The binder covered a stretch of a VanZ family protein from Sedimentibacter that ran from a greasy helix end and loop, along a helical face mixing polar and hydrophobic side chains, to a loop rich in glycine. It was an 86-residue minibinder with two helices joined by a short loop.

Target sequence: MNNKLRITPWLPAAVWMLVIFYLSAQPAFASNSLSRGVTKIIVETIGKVIPLDIEMSTLNDIVSQLNHFVRKFAHFSAYAVLGVLVSYALVKNEIRGKRTIALSLAICITYAVSDELHQLFVPGRGCQLKDVIIDTSGALAGTSIYRAVNILRARH

Starting binder: SARAAFRRFVRAKRRAVKQRKIDVKENRKRILRIIRALRREAKKHGKFGKRIIRFLIRLMKMLMRDEREELEEMMFNLRIFERMAQ

The two are predicted to dock like this:
Amino acid sequence: MNNKLRITPWLPAAVWMLVIFYLSAQPAFASNSLSRGVTKIIVETIGKVIPLDIEMSTLNDIVSQLNHFVRKFAHFSAYAVLGVLVSYALVKNEIRGKRTIALSLAICITYAVSDELHQLFVPGRGCQLKDVIIDTSGALAGTSIYRAVNILRARH
Amino acid sequence: SARAAFRRFVRAKRRAVKQRKIDVKENRKRILRIIRALRREAKKHGKFGKRIIRFLIRLMKMLMRDEREELEEMMFNLRIFERMAQ
């Protein structure tokens, strides 16, 4: 069989890579505003379960501090989605088995490293090895979920 | 020139690191105040509330550690840029 690359299945992964790149190029202020809103909702929901007799200024400080973890989760989630999309493209190009996970992970790690190198030049952002580890963990989760779903669907 | 632009970039990074050091020190004080407030609130709650509040305290401690590690990475990256500039 001629070894012809199918390109259309890569379009979702390519688009998502552009979205990740665009968000990484945003100044830290813009991304903090979005995640802070999410963090505030989480803290307010916890407050309904556990009343805290704490000054509003201290509560706002807690929201500001917890926003750090919301941003880390956003990194994990973005690369989980990328792992799924790359796995999809690989399967459509007839890559099967554990090779799908290995190749998807290699592609996602390469992209994550390039994204971190780009962030060195974005105002207010730096290159952080931890972010590559988080991104790799996300990609592994995404590609693993995709493979598990494919195995289950193949039973039907 | 490209060399002059790169040197301006390195100087901007150096200023950002200096400010980040100050910010991390001040934020540590803020986090410690939050931890003290949470410990006082934990005394007012039963077993379930205490567990959630202690988890929040653990998150605040992890944050202090993460911020210091991020600052150390920024300082390392700055040294690399300084060597590239001269």
């Amino acid at each position: 069989m001629n070894n012809k690359l199918r390109i259309t299945p890569w379009l979702p992964a390519a688009v998502w890579m552009l979205v990740i790149f665009y968000l990484s190029a945003q100044p830290a202020f813009a991304s903090n505003s979005l995640s802070r809103g999410v963090t505030k909702i989480i803290v307010e929901t916890i407050g309904k379960v556990i009343p805290l007799d704490i000054e509003m200024s201290t509560l706002n400080d807690i929201v500001s501090q917890l926003n750090h973890f919301v941003r880390k989760f956003a990194h994990f989630s973005a690369y989980a989605v990328l792992g799924v999309l790359v796995s999809y493209a690989l399967v459509k190009n007839e890559i099967r088995g554990k090779r799908t996970i290995a190749l998807s992970l290699a592609i996602c790690i390469t992209y994550a490293v390039s994204d971190e190198l780009h962030q060195l030049f974005v105002p207010g952002r730096g290159c952080q090895l931890k972010d590559v580890i988080i991104d790799t963990s996300g990609a592994l989760a995404g590609t693993s979920i995709y493979r598990a779903v494919n195995i289950l669907r193949a039973r039907h | 020139s490209a060399r002059a632009a790169f040197r301006r970039f390195v100087r901007a990074k150096r200023r950002a690191v200096k400010q980040r050091k100050i910010d991390v020190k001040e934020n540590r004080k803020r986090i410690l105040r939050i931890i003290r407030a949470l410990r006082r609130e934990a005394k007012k709650h039963g077993k379930f509330g205490k567990r959630i509040i202690r988890f929040l305290i653990r998150l605040m401690k992890m944050l202090m550690r993460d911020e210091r590690e991020e600052l150390e990475e920024m300082m390392f990256n700055l040294r690399i840029f300084e060597r590239m500039a001269q």

Nothing here was tested at the bench, so the structures and all changes in binding are a model's predictions. Each round started from the best design so far and was compared with it. Mutations are always in the binder, and the residues they touch belong to the target.

## Round 1: Glu73Met

Glu73, on the binder's second helix, rested against the target's Gln128. With methionine there, predicted binding was stronger. Met73 kept that contact, and the backbone of the binder's Glu70 gained a hydrogen bond to Gln128. An uncharged, flexible side chain may have let this segment settle more closely. The mutation was carried forward.

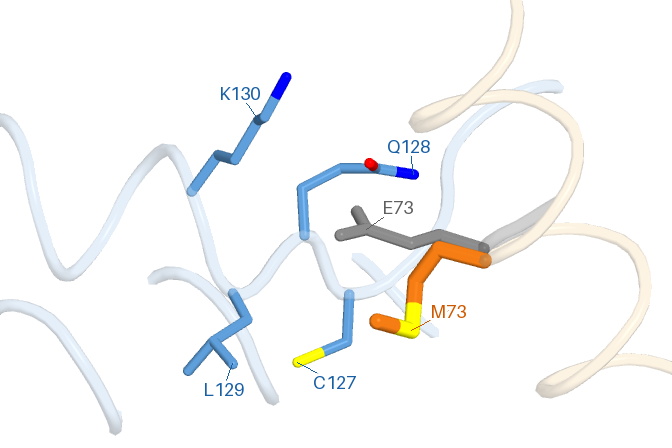
Glu73Met near the target's Gln128 and Lys130, with the old side chain in gray, the new one in orange and target residues in blue. Dashes in these pictures mark polar contacts in a single prediction; the text counts only contacts that most of the models share.

## Round 2: Asn77Leu

Asn77, a turn further along, lay against the target's Leu120 and hydrogen bonded to the backbone of Cys127. Leucine left predicted binding about the same and was not kept. It found no lasting partner, and the binder's Glu70 and Met73 lost contacts too. Leucine's side chain cannot hydrogen bond, but the contacts do not explain why these losses cost so little.

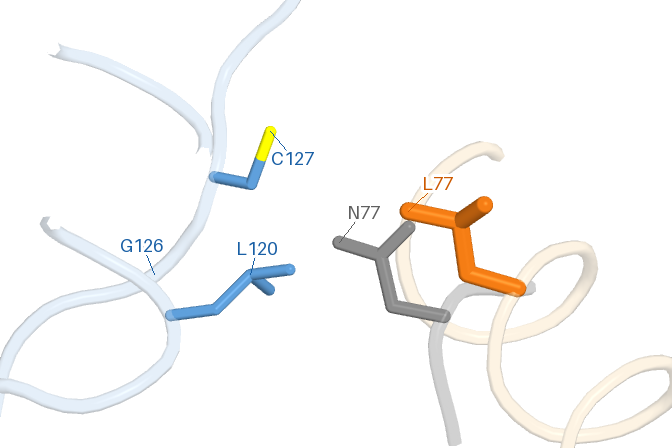
Asn77Leu with the target's Leu120, Gly126 and Cys127.

## Round 3: Lys13Tyr and Asn27Leu

Both positions lay on the first helix. Lys13 hydrogen bonded to the target backbone at Leu120, Val122 and Arg125, and Asn27 to the target's Gln65. Predicted binding became far weaker, and the pair was discarded. The model could no longer place the binder reliably, so there were no new contacts to read. Disrupting polar anchors was a plausible cause, though either mutation could have been responsible.

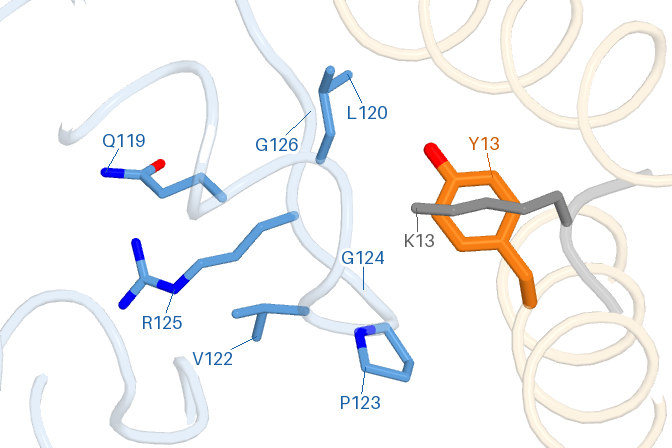
Lys13Tyr beside the target loop that includes Leu120, Val122 and Arg125.

## Round 4: Asp66Thr

The binder's Asp66, on the second helix, formed a salt bridge with the target's Lys130. Threonine made no real difference to predicted binding, and aspartate stayed. Thr66 had no consistent contact, and the binder's Leu59 slipped off the target's Leu66. The salt bridge looked dispensable, perhaps because the binder's Glu69 could also reach that lysine.

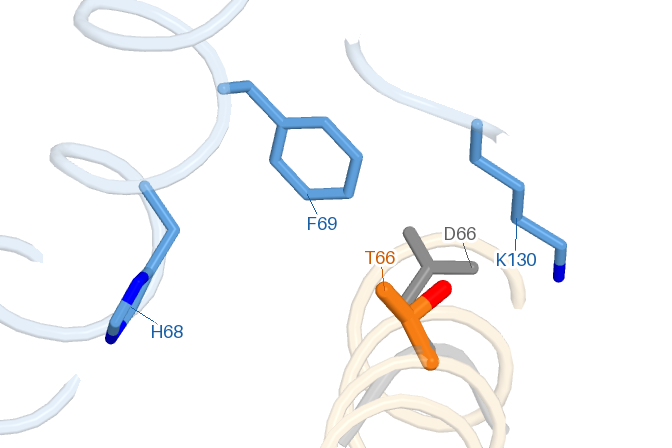
Asp66Thr with the target's His68, Phe69 and Lys130.

## Round 5: Leu59Phe, Met60Ser and Leu63Thr

These second-helix residues covered the target's helical face: Leu59 touched Leu66 and Phe69, Met60 touched Gln65 and Leu66, and Leu63 touched Gln65, His68 and Phe69. Together the mutations weakened predicted binding and were dropped.

Phe59 reached only Phe69, Ser60 traded its packing for a hydrogen bond to Gln65, and Thr63 lost Phe69. The binder's Asn27 also lost its bond to Gln65. Thinner hydrophobic cover was the likely cost, though no single mutation could be blamed.

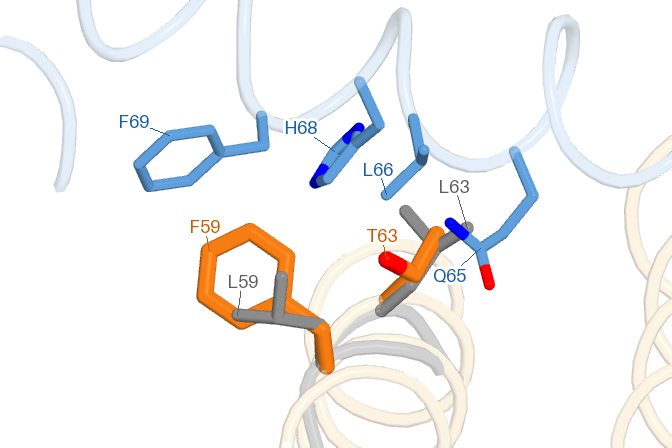
Leu63Thr and Leu59Phe against the target's Gln65, Leu66, His68 and Phe69.

## Round 6: Leu63Phe

Here Leu63, lying across the target's Gln65, His68 and Phe69, was changed alone. Predicted binding was weaker with phenylalanine, so leucine remained. The ring touched the same residues, leaving no lost contact to explain the result. A broad, rigid side chain may simply have fitted less well.

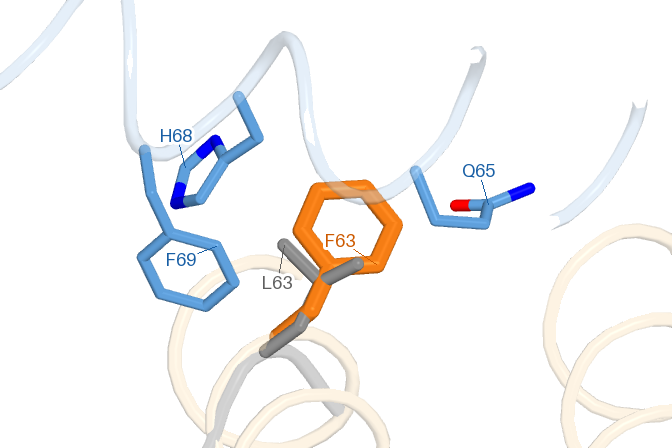
Leu63Phe facing the target's Gln65, His68 and Phe69.

## Round 7: Phe81Val

Near the end of the second helix, Phe81 leaned on the target's Leu120 and Phe121. Predicted binding held about level with valine, which was not adopted. Val81 kept only Leu120, and the binder's Leu59 lost the target's Leu66. Meanwhile the binder's Phe9 picked up Pro123, and its Asn77 packed against Gly126 and Cys127, possibly offsetting the smaller side chain.

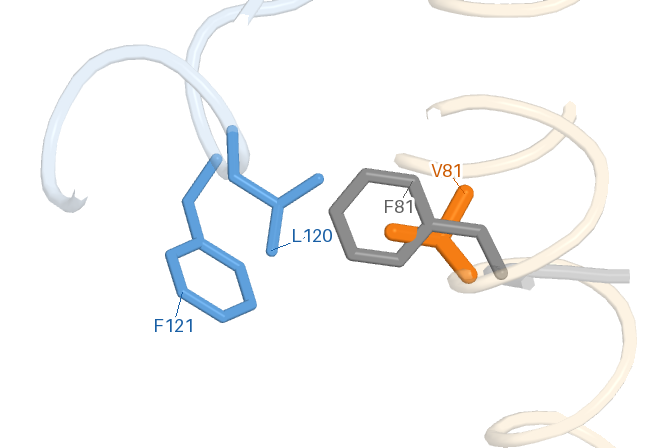
Phe81Val next to the target's Leu120 and Phe121.

## Round 8: Leu56Ile

Leu56, on the second helix, only grazed the target's Leu66. The swap to isoleucine left predicted binding essentially unchanged and was set aside. Ile56 made no persistent contact, and there had probably been little to lose.

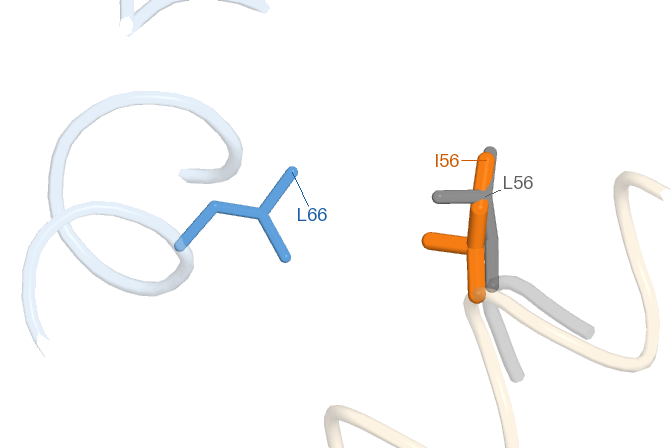
Leu56Ile near the target's Leu66.

## Round 9: Ala37Val, Leu38Tyr and Asn77Gln

On the first helix, Ala37 brushed the target's Thr58, and Leu38 just reached Ile54 and Ile62. Asn77 still touched Leu120 and bonded to the Cys127 backbone. The combination gave stronger predicted binding and became the best design so far.

Val37 now packed against Ile54 and Tyr38 against Ile62. Gln77 kept the asparagine's contacts and added packing with Gly126 and Cys127, while the binder's Ala12 met Pro123. Larger side chains seemed to fill gaps at both ends of the site, though their separate shares were unknown. The gain came despite some losses, including the binder's Lys44 salt bridge to Asp53 and its Leu59 contact with Leu66.

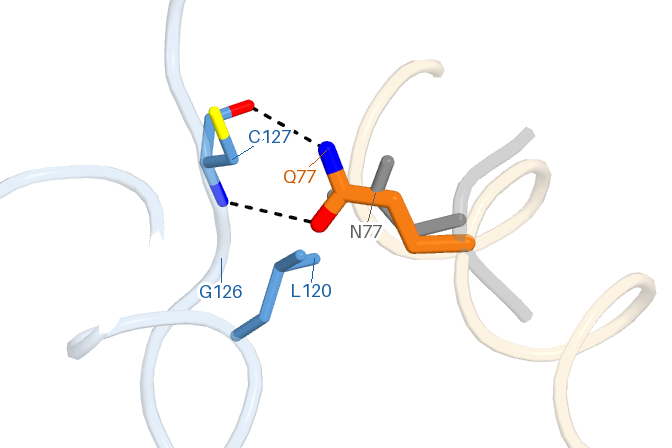
Asn77Gln with the target's Leu120, Gly126 and Cys127.

## Round 10: Leu63Ile

Leu63 still sat on the target's Gln65, His68 and Phe69. Isoleucine strengthened predicted binding and was retained. Its partners were the same, but the binder's Leu59 regained the target's Leu66, and its Met62 reached Phe69. Unlike the phenylalanine ring, this small change of shape apparently helped the neighbors pack.

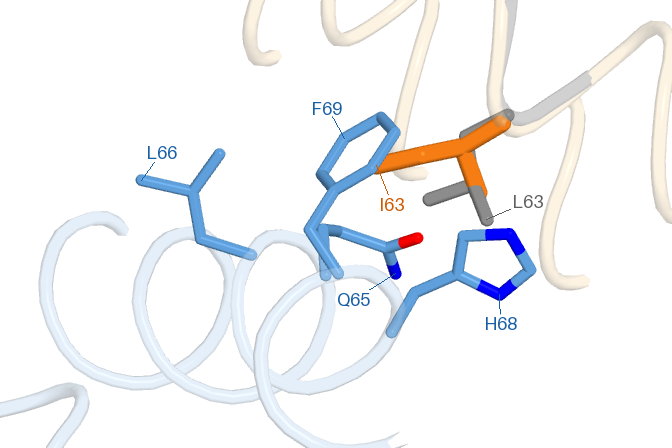
Leu63Ile against the target's Gln65, Leu66, His68 and Phe69.

## Round 11: Arg40Gln and Ile53Thr

Arg40, late in the first helix, hydrogen bonded to the backbone of the target's Asp53. The binder's Ile53, early in the second, nestled against the target's Ile50 and Leu52. Far weaker predicted binding followed, and neither mutation was kept.

Both new residues lost steady contact, and the binder's Val37, Glu41 and Lys13 came away from Ile54, Leu52 and Pro123, respectively. Putting a smaller, polar threonine against a greasy loop probably loosened this end, but its effect could not be separated from the loss of arginine.

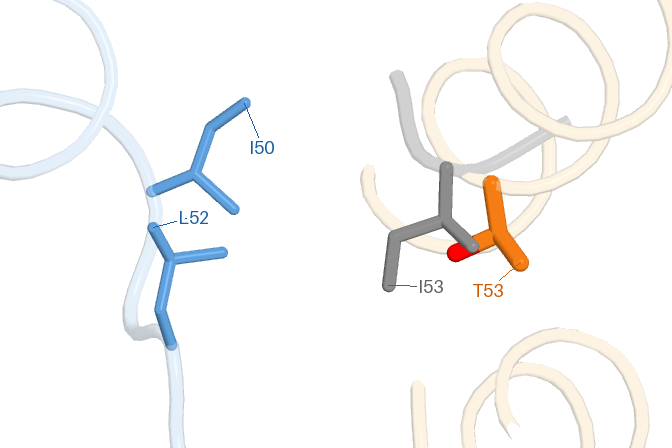
Ile53Thr beside the target's Ile50 and Leu52.

## Round 12: Ile34Met

Ile34, on the first helix, packed against the target's Asp61 and Ile62. Methionine made predicted binding weaker and was rejected. It kept both partners and added Gln65, yet the binder's Val37, Arg40 and Glu41 lost contacts with the loop from Leu52 to Ile54. The longer side chain may have nudged the helix away from that loop.

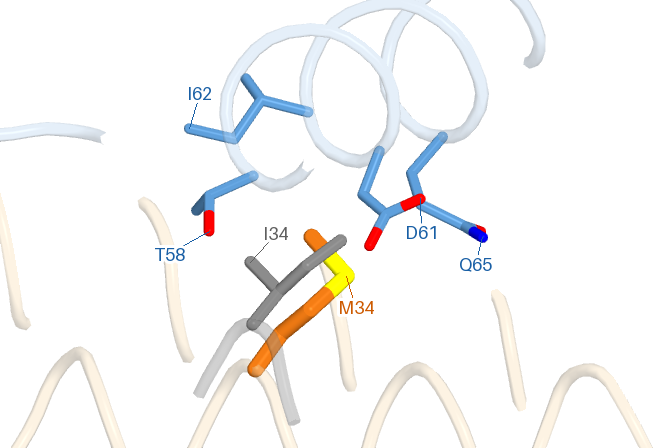
Ile34Met with the target's Thr58, Asp61, Ile62 and Gln65.

## Round 13: Glu69Met

The binder's Glu69, on the second helix, made a salt bridge with the target's Lys130. There was no appreciable change in predicted binding, so glutamate stayed. Met69 merely skimmed Gln128. As in round 4, one acidic partner for Lys130 seemed expendable, though removing both was never tried.

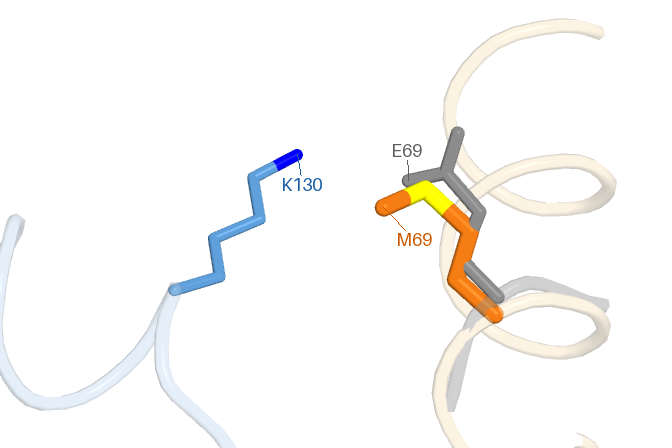
Glu69Met near the target's Lys130.

## Round 14: Leu59Glu

Leu59 spanned the target's Leu66 and Phe69. With glutamate, predicted binding was weaker, and the mutation was dropped. Glu59 held on to Phe69 alone. The Leu66 contact had vanished in earlier rounds without harm, so the likelier cost was placing a charge against a hydrophobic patch.

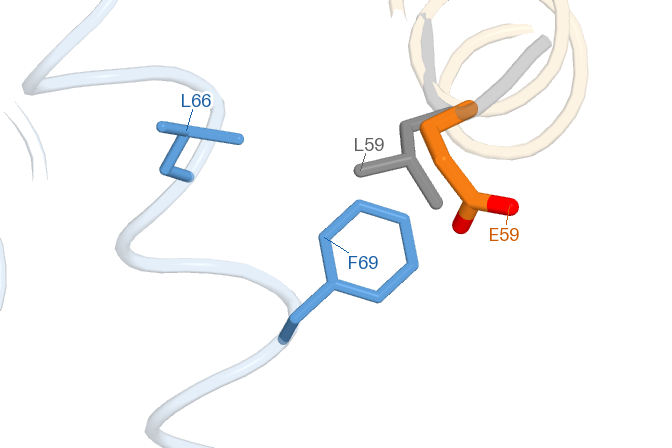
Leu59Glu facing the target's Leu66 and Phe69.

## Round 15: Tyr38Lys and Met74Thr

Tyr38 rested on the target's Ile62, while Met74, on the second helix, lightly touched the loop from Pro123 to Gln128. This pair weakened predicted binding and was not carried forward.

Lys38 made only glancing contacts. Thr74 hydrogen bonded to Gln128, but the binder's Ala12 and Lys13 lost Pro123, Lys13 lost its bond to Val122, and Glu70 ended up near the like-charged Asp131 of the target. Poorer packing at either end could have outweighed the new bond.

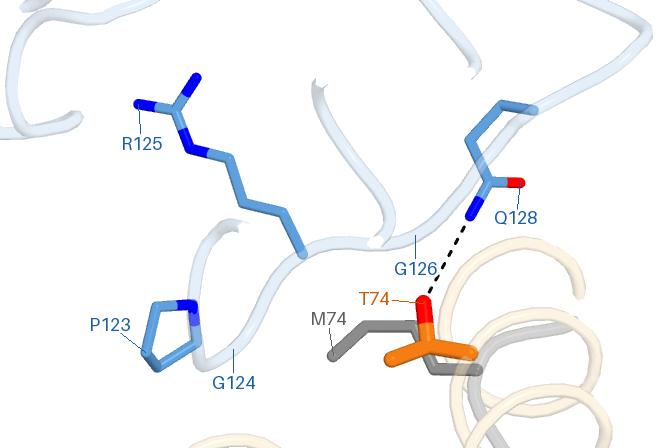
Met74Thr beside the target's Pro123, Gly124, Arg125, Gly126 and Gln128.

## Round 16: Glu70Arg

Glu70 formed a salt bridge with the target's Lys72, packed against Gln128 and bonded to it through the binder backbone. Reversing the charge left predicted binding much as it was, and glutamate was kept.

Arg70 still engaged Gln128 and paired with the target's Asp131, but sat close to the positive Lys72, which now paired with the binder's Asp66. With both charges available on the target, the gains and losses probably canceled.

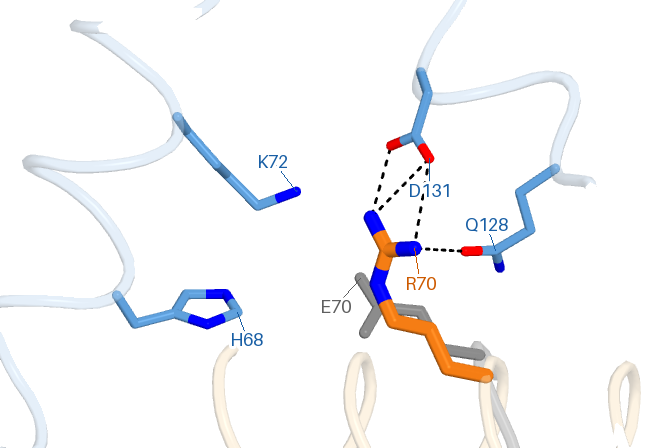
Glu70Arg among the target's His68, Lys72, Gln128 and Asp131.

## Round 17: Ala12Glu

Ala12, on the first helix, sat against the target's Pro123. Predicted binding was about the same with glutamate, which was not retained. Glu12 hardly reached the proline, and the binder's Lys13 and Ile53 lost packing with Pro123 and Ile50, respectively. Those contacts apparently contributed little.

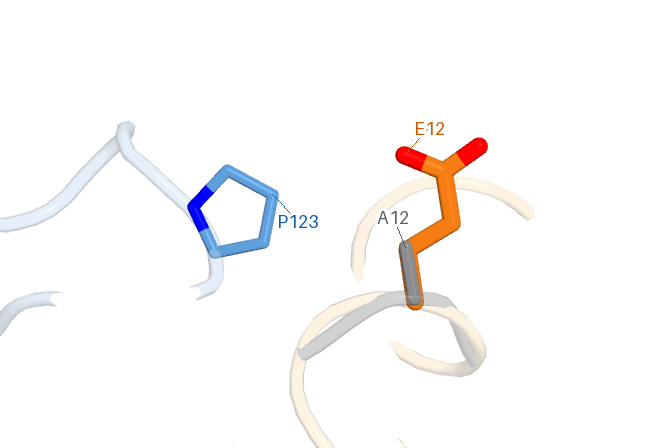
Ala12Glu next to the target's Pro123.

## Round 18: Lys13Glu and Ile63Arg

Lys13 bonded to the target backbone at Leu120, Val122 and Arg125 and touched Pro123. Ile63 lay on Gln65, His68 and Phe69. Predicted binding came out stronger, and both mutations were kept.

Glu13 exchanged the lysine's contacts for a hydrogen bond to the Gly124 backbone, and the binder's Met74 now packed against that glycine. Arg63 preserved the isoleucine's packing and added hydrogen bonds to Gln65 and His68. A flexible hydrocarbon stem with a polar tip plausibly suited this mixed surface, although neither mutation was tried alone.

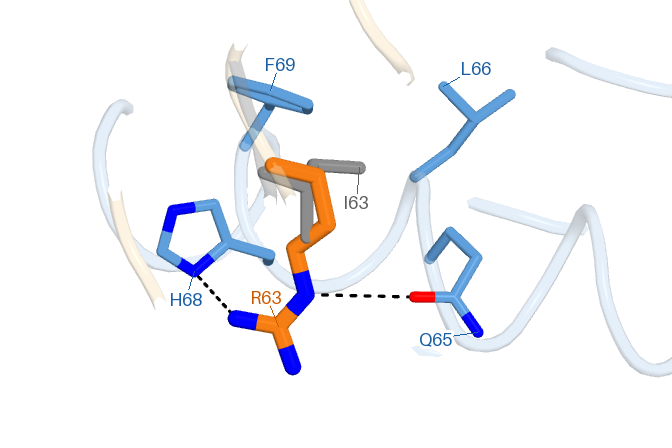
Ile63Arg against the target's Gln65, Leu66, His68 and Phe69.

## What the predictions favor

The best design overall came from round 18 and carried Lys13Glu, Ala37Val, Leu38Tyr, Leu63Arg, Glu73Met and Asn77Gln. Its predicted binding was far stronger than the starting binder's, and its interface was modeled with confidence.

Final binder: SARAAFRRFVRAERRAVKQRKIDVKENRKRILRIIRVYRREAKKHGKFGKRIIRFLIRLMKMRMRDEREELEMMMFQLRIFERMAQ

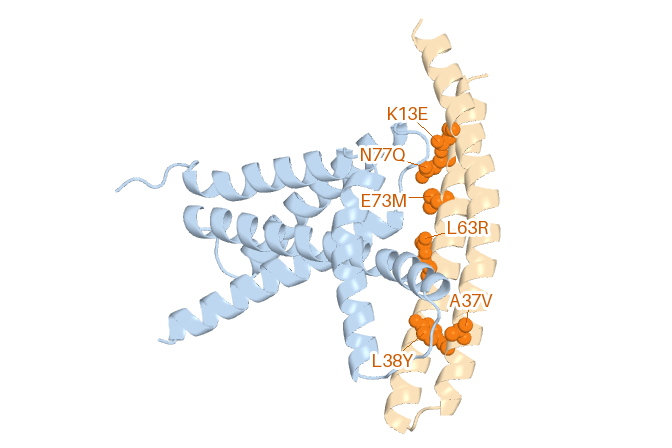
The final complex, with the target in pale blue, the binder in pale orange and side chains that differ from the start as orange spheres.

Along the target's Ile50 to Ile62, the predictions favored hydrophobic packing from the binder's Ile34, Val37, Tyr38 and Ile53, with most of that evidence coming from combined mutations. On the face formed by the target's Gln65, Leu66, His68 and Phe69, they favored keeping the binder's Leu59 and Met60, with isoleucine at 63 or, alongside Glu13, arginine.

At the target's Leu120 to Gln128, the favored designs had methionine at binder position 73, glutamine at 77, and a side chain at 13 that bonded to the loop backbone. Individual salt bridges from binder positions 66, 69 and 70 mattered little.

The predictions argued against methionine at 34, a negative charge at 59 and a phenylalanine ring at 63. They also disfavored combinations that put small polar residues at 53, 60 or 63, or lysine at 38 with threonine at 74. Tyr13 with Leu27, and Gln40 with Thr53, were the pairings most clearly worth avoiding.